# Side-chain replacements in an antibody Fv against a Dokdonia divalent cation tolerance protein

A lysine near the end of a helix, flanked by another lysine and a tyrosine, distinguished the site on the target, the divalent cation tolerance protein of Dokdonia.

Target sequence: MMLLNVVAHSAAQAREITIYLLENKFVAQASIGEKELYELNSDHELQGSKQYVIKGISKALLFDTINKKLRKKYQKRMPTLFAEPLIYMDFEQNKEFLERIVKV

Starting Fv: VH: EVKLLESGGGLVQPGGSQKLSCAASGFTVNDYSMSWVRQAPGKGLEWIGEIRDYSDDTNYTPSLKDKFIISRDNAKNTLYLQMSKVRSEDTALYYCARQFFDYLLYWGQGTTLTVSS VL: DIVMTQAAFSNPVTLGTSASISCRSSKSVEDDDGFQELYWYLQKPGQSPQLLIYQGSKLSSGVPDRFSSSGSGTDFTLRISRVEAEDVGVYYCAQDYDLPWTFGGGTKLEIK

A model of the two together, with the target as the first chain:
Amino acid sequence: MMLLNVVAHSAAQAREITIYLLENKFVAQASIGEKELYELNSDHELQGSKQYVIKGISKALLFDTINKKLRKKYQKRMPTLFAEPLIYMDFEQNKEFLERIVKV
Amino acid sequence: EVKLLESGGGLVQPGGSQKLSCAASGFTVNDYSMSWVRQAPGKGLEWIGEIRDYSDDTNYTPSLKDKFIISRDNAKNTLYLQMSKVRSEDTALYYCARQFFDYLLYWGQGTTLTVSS
Amino acid sequence: DIVMTQAAFSNPVTLGTSASISCRSSKSVEDDDGFQELYWYLQKPGQSPQLLIYQGSKLSSGVPDRFSSSGSGTDFTLRISRVEAEDVGVYYCAQDYDLPWTFGGGTKLEIK
Repeated sequence: MMLLNVVAHSAAQAREITIYLLENKFVAQASIGEKELYELNSDHELQGSKQYVIKGISKALLFDTINKKLRKKYQKRMPTLFAEPLIYMDFEQNKEFLERIVKV
Repeated sequence: EVKLLESGGGLVQPGGSQKLSCAASGFTVNDYSMSWVRQAPGKGLEWIGEIRDYSDDTNYTPSLKDKFIISRDNAKNTLYLQMSKVRSEDTALYYCARQFFDYLLYWGQGTTLTVSS
Repeated sequence: DIVMTQAAFSNPVTLGTSASISCRSSKSVEDDDGFQELYWYLQKPGQSPQLLIYQGSKLSSGVPDRFSSSGSGTDFTLRISRVEAEDVGVYYCAQDYDLPWTFGGGTKLEIK
């Protein structure tokens, strides 16, 4: 199992991707969080921007499929996409989540 | 509630120009890719092109790209279709549609352009 | 451009019976992962098109399960079980495998 992370460019993109992932059963569930990204600008001042982070519980074997689908749709506006391994999970929740994700 | 309202149709002489509008409500037009689709009388649907979310990137059906320009005005929350050098075959009902990922989910009611002889 | 081909008319059907509408593409619309980049739209008389089926076989929200789509690659069939009077209209297949997006010519469903 993996925890899929998608850092969207806008709240609307985050919602669109989340609905897409859920409708295709690419994730069992997903959350959308807001974060602030800080970088230094050319004047060495902190420049903050808002980020919209989707986290979804999925199967690791689906990563490449999800990557291709998002890349085809968004191209130059591709969100940042990565995954984190889920090493352990409650056994009842693991069973429920696997049933909600498309078979690979 | 998502709504799309096309306007600006009517009678146009051959060789003329026209600009169609699609007023959006219930969403911000800049947040989504938007398409124009037309339907000639008694004919099927023809995809004209799109403008992508958060950019001015456009794609057109190749045979139509020199005739049409798709743009938007974020302040008015409105999508536009600029037509030039219209011909009788451009007589059609023109729809705007909001894309949702892989498909055209929300459609307007359409506005009719008639090119007179 | 990918050409989508449909017959202009379906065989007329009796209310409550099944109807089938075929669509052929000039090129496979199957992606590398086996997903079919095929869509079905219904345009009821005097109305705008509405999405019925996306990605080959998936029902759009609010579409009754008496609609189904099958097929792969270049040949697809929309099936309507228990046809109702409100199903009258023109059915379009479409692809977004390659730009430009293209529609079939539409198939008119007729009821006896």

Numbering is sequential along each chain. That lysine, K73, joined target E16, Y20, L70 and Y74 around heavy-chain F101, while antibody carboxylates paired with target K68, K69, K76 and R77. All structures and effects on binding came from computation, not experiment.

## 1. Heavy-chain Y32E+Y54Q with light-chain K58T

Initially, heavy-chain Y32 lay against target A12, heavy-chain Y54 touched S10 and R77, and light-chain K58 hydrogen-bonded to N24. The variant was expected to be a weaker binder and was dropped. E32 paired with target K73 but approached E16, Q54 kept only R77, and T58 lost the hydrogen bond. Charge repulsion and lost contacts may both have contributed.

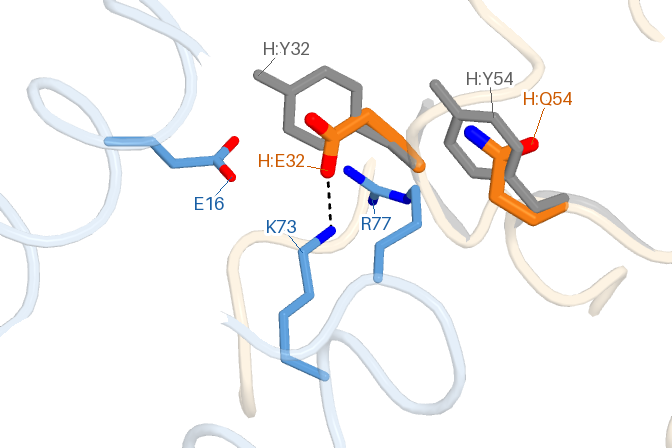
Heavy-chain Y32E+Y54Q near target E16, K73 and R77, with the old binder overlaid on the new pose, old side chains gray, new ones orange and target residues blue. These views use one predicted model apiece and draw its polar contacts as dashes; the text goes by what most predictions agree on, which may be fewer bonds.

## 2. Light-chain K58Q

The lysine bonded to target N24 was next replaced alone. Predicted binding was about the same, and the starting sequence remained the working design. Q58 only grazed target E23, suggesting that the bond was dispensable.

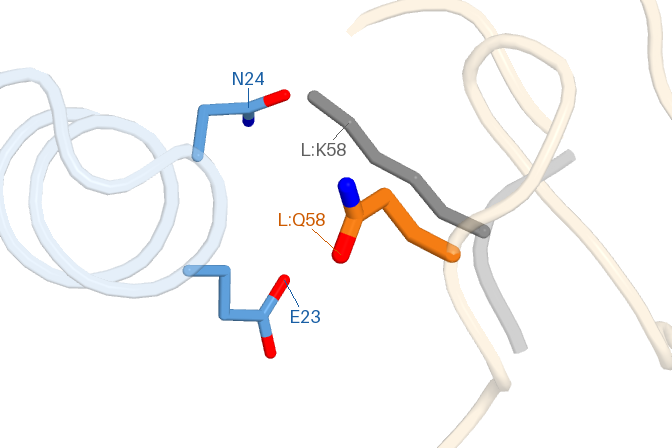
Light-chain K58Q beside target E23 and N24.

## 3. Heavy-chain F100L

Heavy-chain F100 had rested on target E16 and I19. With leucine, the Fv was expected to be a stronger binder, and it became the working design. L100 kept the I19 contact, while heavy-chain Q99 gained a hydrogen bond to target K73 and heavy-chain R52 met Q75. The smaller hydrophobic side chain perhaps let its neighbors settle closer.

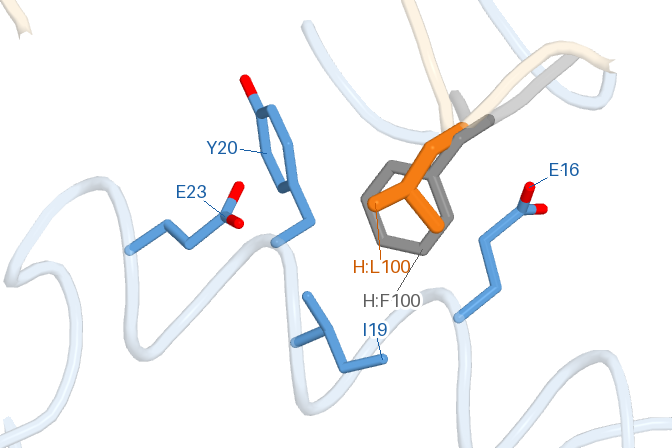
Heavy-chain F100L with target E16, I19, Y20 and E23.

## 4. Light-chain D96E

Light-chain D96 had hydrogen-bonded to target K72 through its backbone. Glutamate left expected binding essentially unchanged and was not kept. The bond persisted, as suited a contact that did not involve the lengthened side chain.

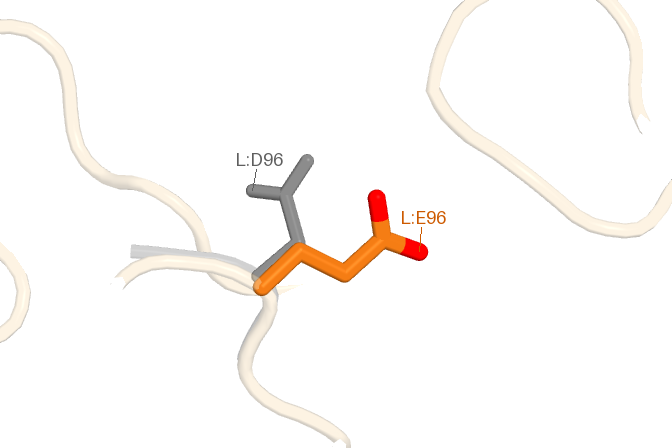
Light-chain D96E, with no target residue near enough to draw.

## 5. Heavy-chain D31N+D53V with light-chain Y54F

Heavy-chain D31 had touched target A12, heavy-chain D53 had formed a salt bridge with R77, and light-chain framework residue Y54 had contacted E23. A much weaker binder was predicted, and the variant was discarded. It could not be placed reliably on the target, so no contacts explained the result. Removing the charge opposite R77 was one plausible cause.

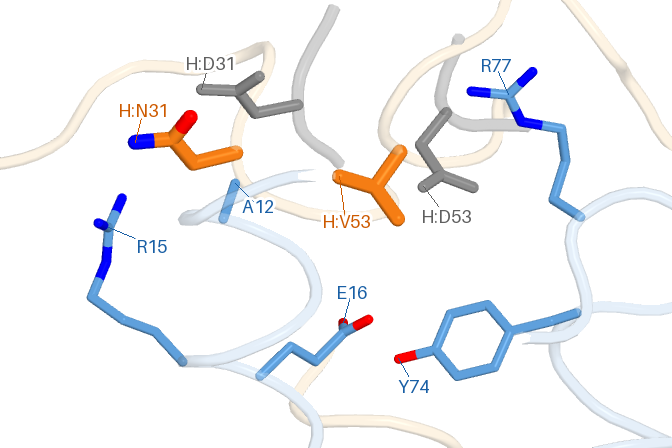
Heavy-chain D31N+D53V with target A12, R15, E16, Y74 and R77.

## 6. Heavy-chain Y103S with light-chain Q55D+K58F

Heavy-chain Y103 had hydrogen-bonded to target E23 and light-chain K58 to N24, while light-chain Q55 had brushed Y20 and N24. This combination was expected to bind far more weakly and was set aside. S103 made no lasting contact, D55 stayed marginal, and F58 lay against N24 without bonding. Since K58Q had been tolerated, losing the Y103 bond seemed the likelier cost, though it was not isolated.

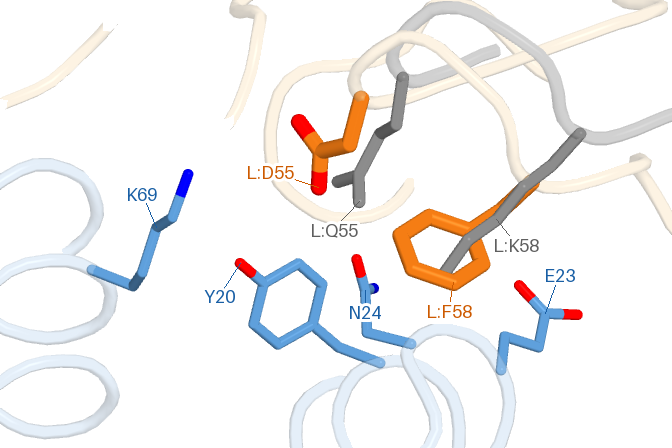
Light-chain Q55D+K58F near target Y20, E23, N24 and K69.

## 7. Heavy-chain F101Y+Y103R with light-chain F35R

Heavy-chain F101 had filled the pocket beside target K73, heavy-chain Y103 had bonded to E23, and light-chain F35 had covered F26, T65 and K69. The variant was expected to be a weaker binder and was not adopted. Y101 added a hydrogen bond to the target K69 backbone, and R103 formed a salt bridge with E23. R35 bonded to target N24 but brought positive charge near K69, a possible penalty.

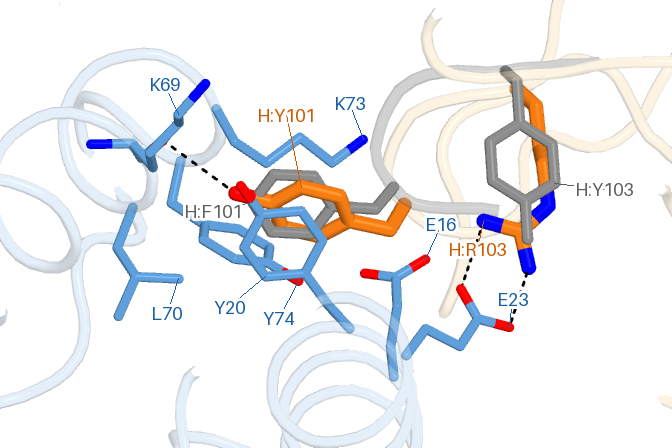
Heavy-chain F101Y+Y103R with target E16, Y20, E23, K69, K73 and Y74.

## 8. Heavy-chain F101Y

Here only the ring among target E16, Y20, L70, K73 and Y74 changed. Expected binding weakened, so phenylalanine stayed. Y101 again bonded to the target K69 backbone but lost its packing against E16 and L70, and heavy-chain D53, Q99 and Y103 lost polar contacts. Accommodating the hydroxyl probably cost more than its bond returned, perhaps in variant 7 too.

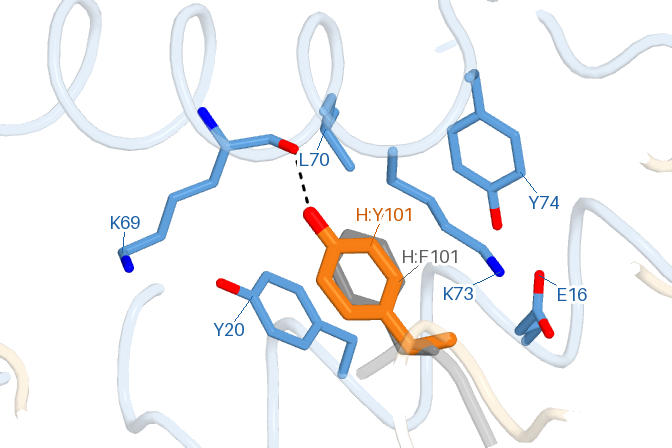
Heavy-chain F101Y among target E16, Y20, K69, L70, K73 and Y74.

## 9. Heavy-chain Y54T+F101N+Y103F

Heavy-chain Y54 had touched target S10 and R77, F101 had occupied the pocket, and Y103 had bonded to target E23. The Fv was expected to be a far weaker binder, and the working design stood. No dependable model of the complex emerged. A small polar asparagine likely filled the pocket poorly, although the other replacements could have contributed.

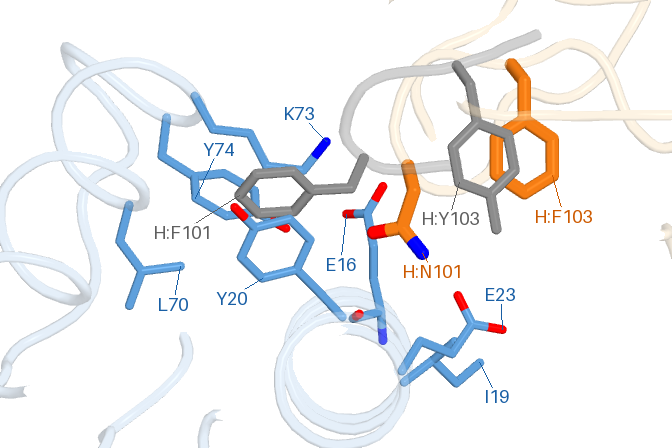
Heavy-chain F101N+Y103F with target E16, Y20, E23, L70, K73 and Y74.

## 10. Heavy-chain R52L+Y54R with light-chain Y97F

Heavy-chain R52 had lain against target Q75 and heavy-chain Y54 against S10 and R77, while the light-chain Y97 backbone had bonded to K72. A stronger binder was expected, and all three replacements were carried forward. L52 and heavy-chain D53 now packed against target R77, R54 retained S10, and F97 kept the backbone bond. Leucine may have suited this basic loop better than arginine at position 52, but its share was not separated.

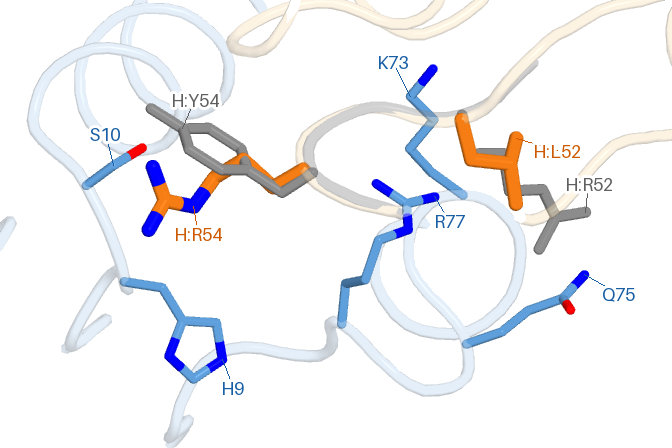
Heavy-chain R52L+Y54R near target H9, S10, K73, Q75 and R77.

## 11. Heavy-chain Q99E

Heavy-chain Q99 had hydrogen-bonded to target K73. The variant was expected to bind about equally well, and glutamine was retained. E99 made a salt bridge with the same lysine, a gain possibly offset by the cost of stripping water from a carboxylate.

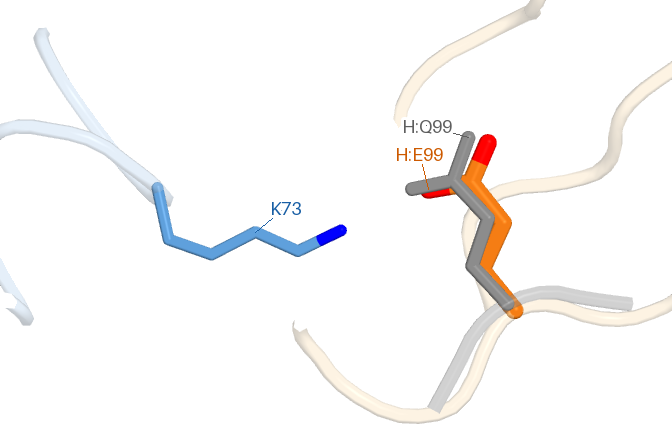
Heavy-chain Q99E beside target K73.

## 12. Heavy-chain D102N+Y103R with light-chain L59R

Heavy-chain D102 had skimmed target Y20, heavy-chain Y103 had bonded to E23, and light-chain L59 had lacked a stable partner. Expected to be a stronger binder, this variant became the working design. N102 hydrogen-bonded to target K73, R103 paired with E23, and R59 remained unengaged. Light-chain D33 gained a salt bridge to target K69 as light-chain E37 lost one. The new heavy-chain contacts plausibly helped, although Y103R had not rescued variant 7.

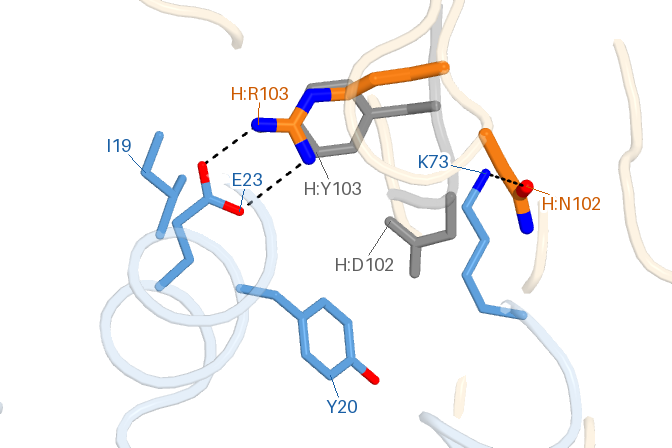
Heavy-chain D102N+Y103R with target I19, Y20, E23 and K73.

## 13. Heavy-chain Y32L+D53Y with light-chain F97Y

Heavy-chain Y32 had touched target A12, heavy-chain D53 had paired with R77, and the light-chain F97 backbone had bonded to K72. Predicted binding fell sharply, and nothing was kept. L32 met target A12 and E16, Y97 scarcely reached K72, and Y53 bonded to H9 and Q13 but lost the salt bridge. As in variant 5, removing that aspartate was a likely cost.

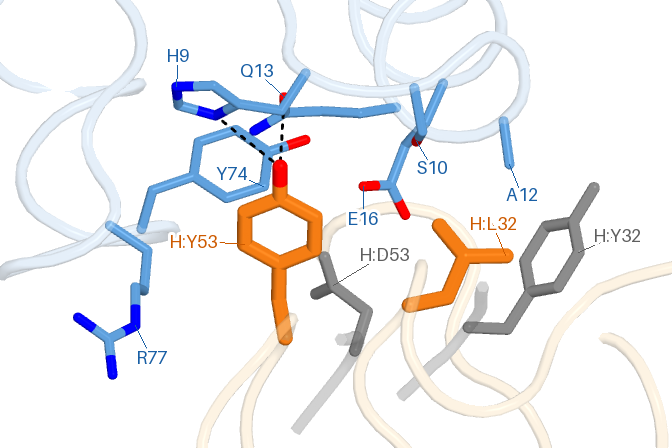
Heavy-chain Y32L+D53Y with target H9, A12, Q13, E16 and R77.

## 14. Heavy-chain R103W with light-chain D33Y+F35V

Heavy-chain R103 had paired with target E23 and light-chain D33 with K68 and K69, while light-chain F35 had covered N24, F26 and K69. The variant was expected to be a much weaker binder and was rejected. W103 and V35 made only glancing contact, and Y33 turned to target L61, L62, T65 and V104. New salt bridges from light-chain D32 and E37 apparently could not offset the lost pairing and packing.

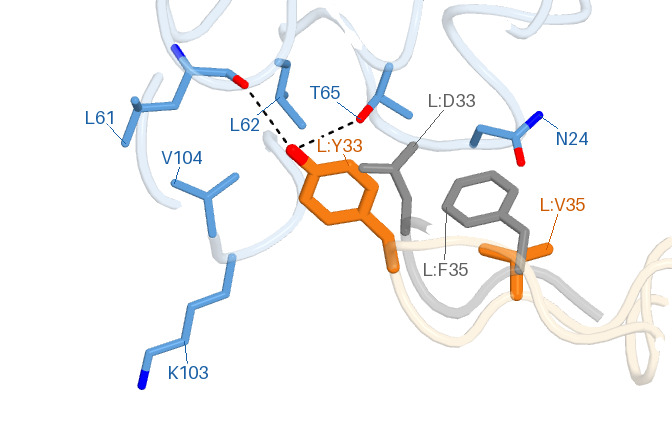
Light-chain D33Y+F35V near target N24, L61, L62, T65 and V104, with the old binder overlaid on the new pose.

## 15. Light-chain E37D

Light-chain E37 had no persistent target contact in the working design. Shortening it made little difference to expected binding, and it stayed glutamate. D37 formed a salt bridge with target K72, and the contacts did not explain why this brought no gain.

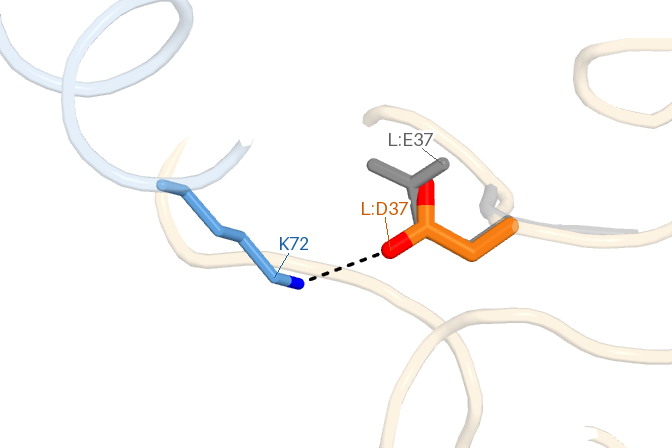
Light-chain E37D beside target K72.

## The resulting design

The best design carried heavy-chain R52L+Y54R+F100L+D102N+Y103R and light-chain L59R+Y97F. It was expected to be a far stronger binder than the starting Fv, although its interface was modelled with only moderate confidence.

Final Fv: VH: EVKLLESGGGLVQPGGSQKLSCAASGFTVNDYSMSWVRQAPGKGLEWIGEILDRSDDTNYTPSLKDKFIISRDNAKNTLYLQMSKVRSEDTALYYCARQLFNRLLYWGQGTTLTVSS VL: DIVMTQAAFSNPVTLGTSASISCRSSKSVEDDDGFQELYWYLQKPGQSPQLLIYQGSKRSSGVPDRFSSSGSGTDFTLRISRVEAEDVGVYYCAQDFDLPWTFGGGTKLEIK

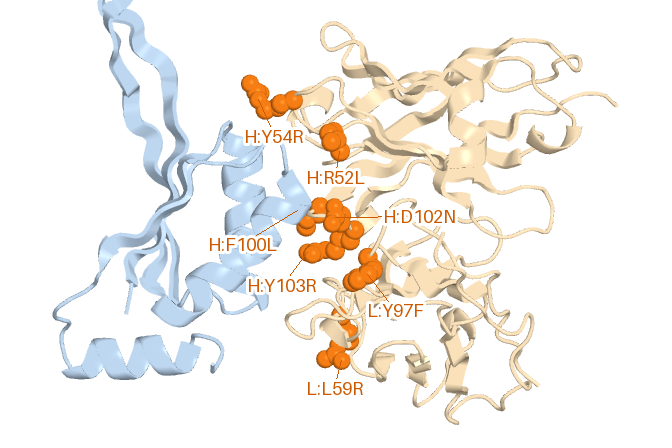
The final complex, with the target pale blue, the binder pale orange and the replaced side chains as orange spheres.

The predictions favored phenylalanine at heavy-chain 101, among target Y20, L70, K73 and Y74, with leucine preceding it. Around this core, mostly on evidence from combined replacements, they favored complementary charges: heavy-chain D53 opposite target R77, light-chain D31 and D33 at the K68 and K69 patch, and heavy-chain R103 opposite E23. They also favored hydrogen-bonding side chains at heavy-chain 99 and 102 for target K73, leucine at heavy-chain 52 against R77, and an aromatic ring at light-chain 35 over F26.

The predictions argued against a hydroxyl on the heavy-chain 101 ring and, less directly, against shrinking either aromatic anchor, removing the main salt bridges or placing positive charge beside target K69. Additional salt bridges to target K72 or K73 did not by themselves improve predicted binding.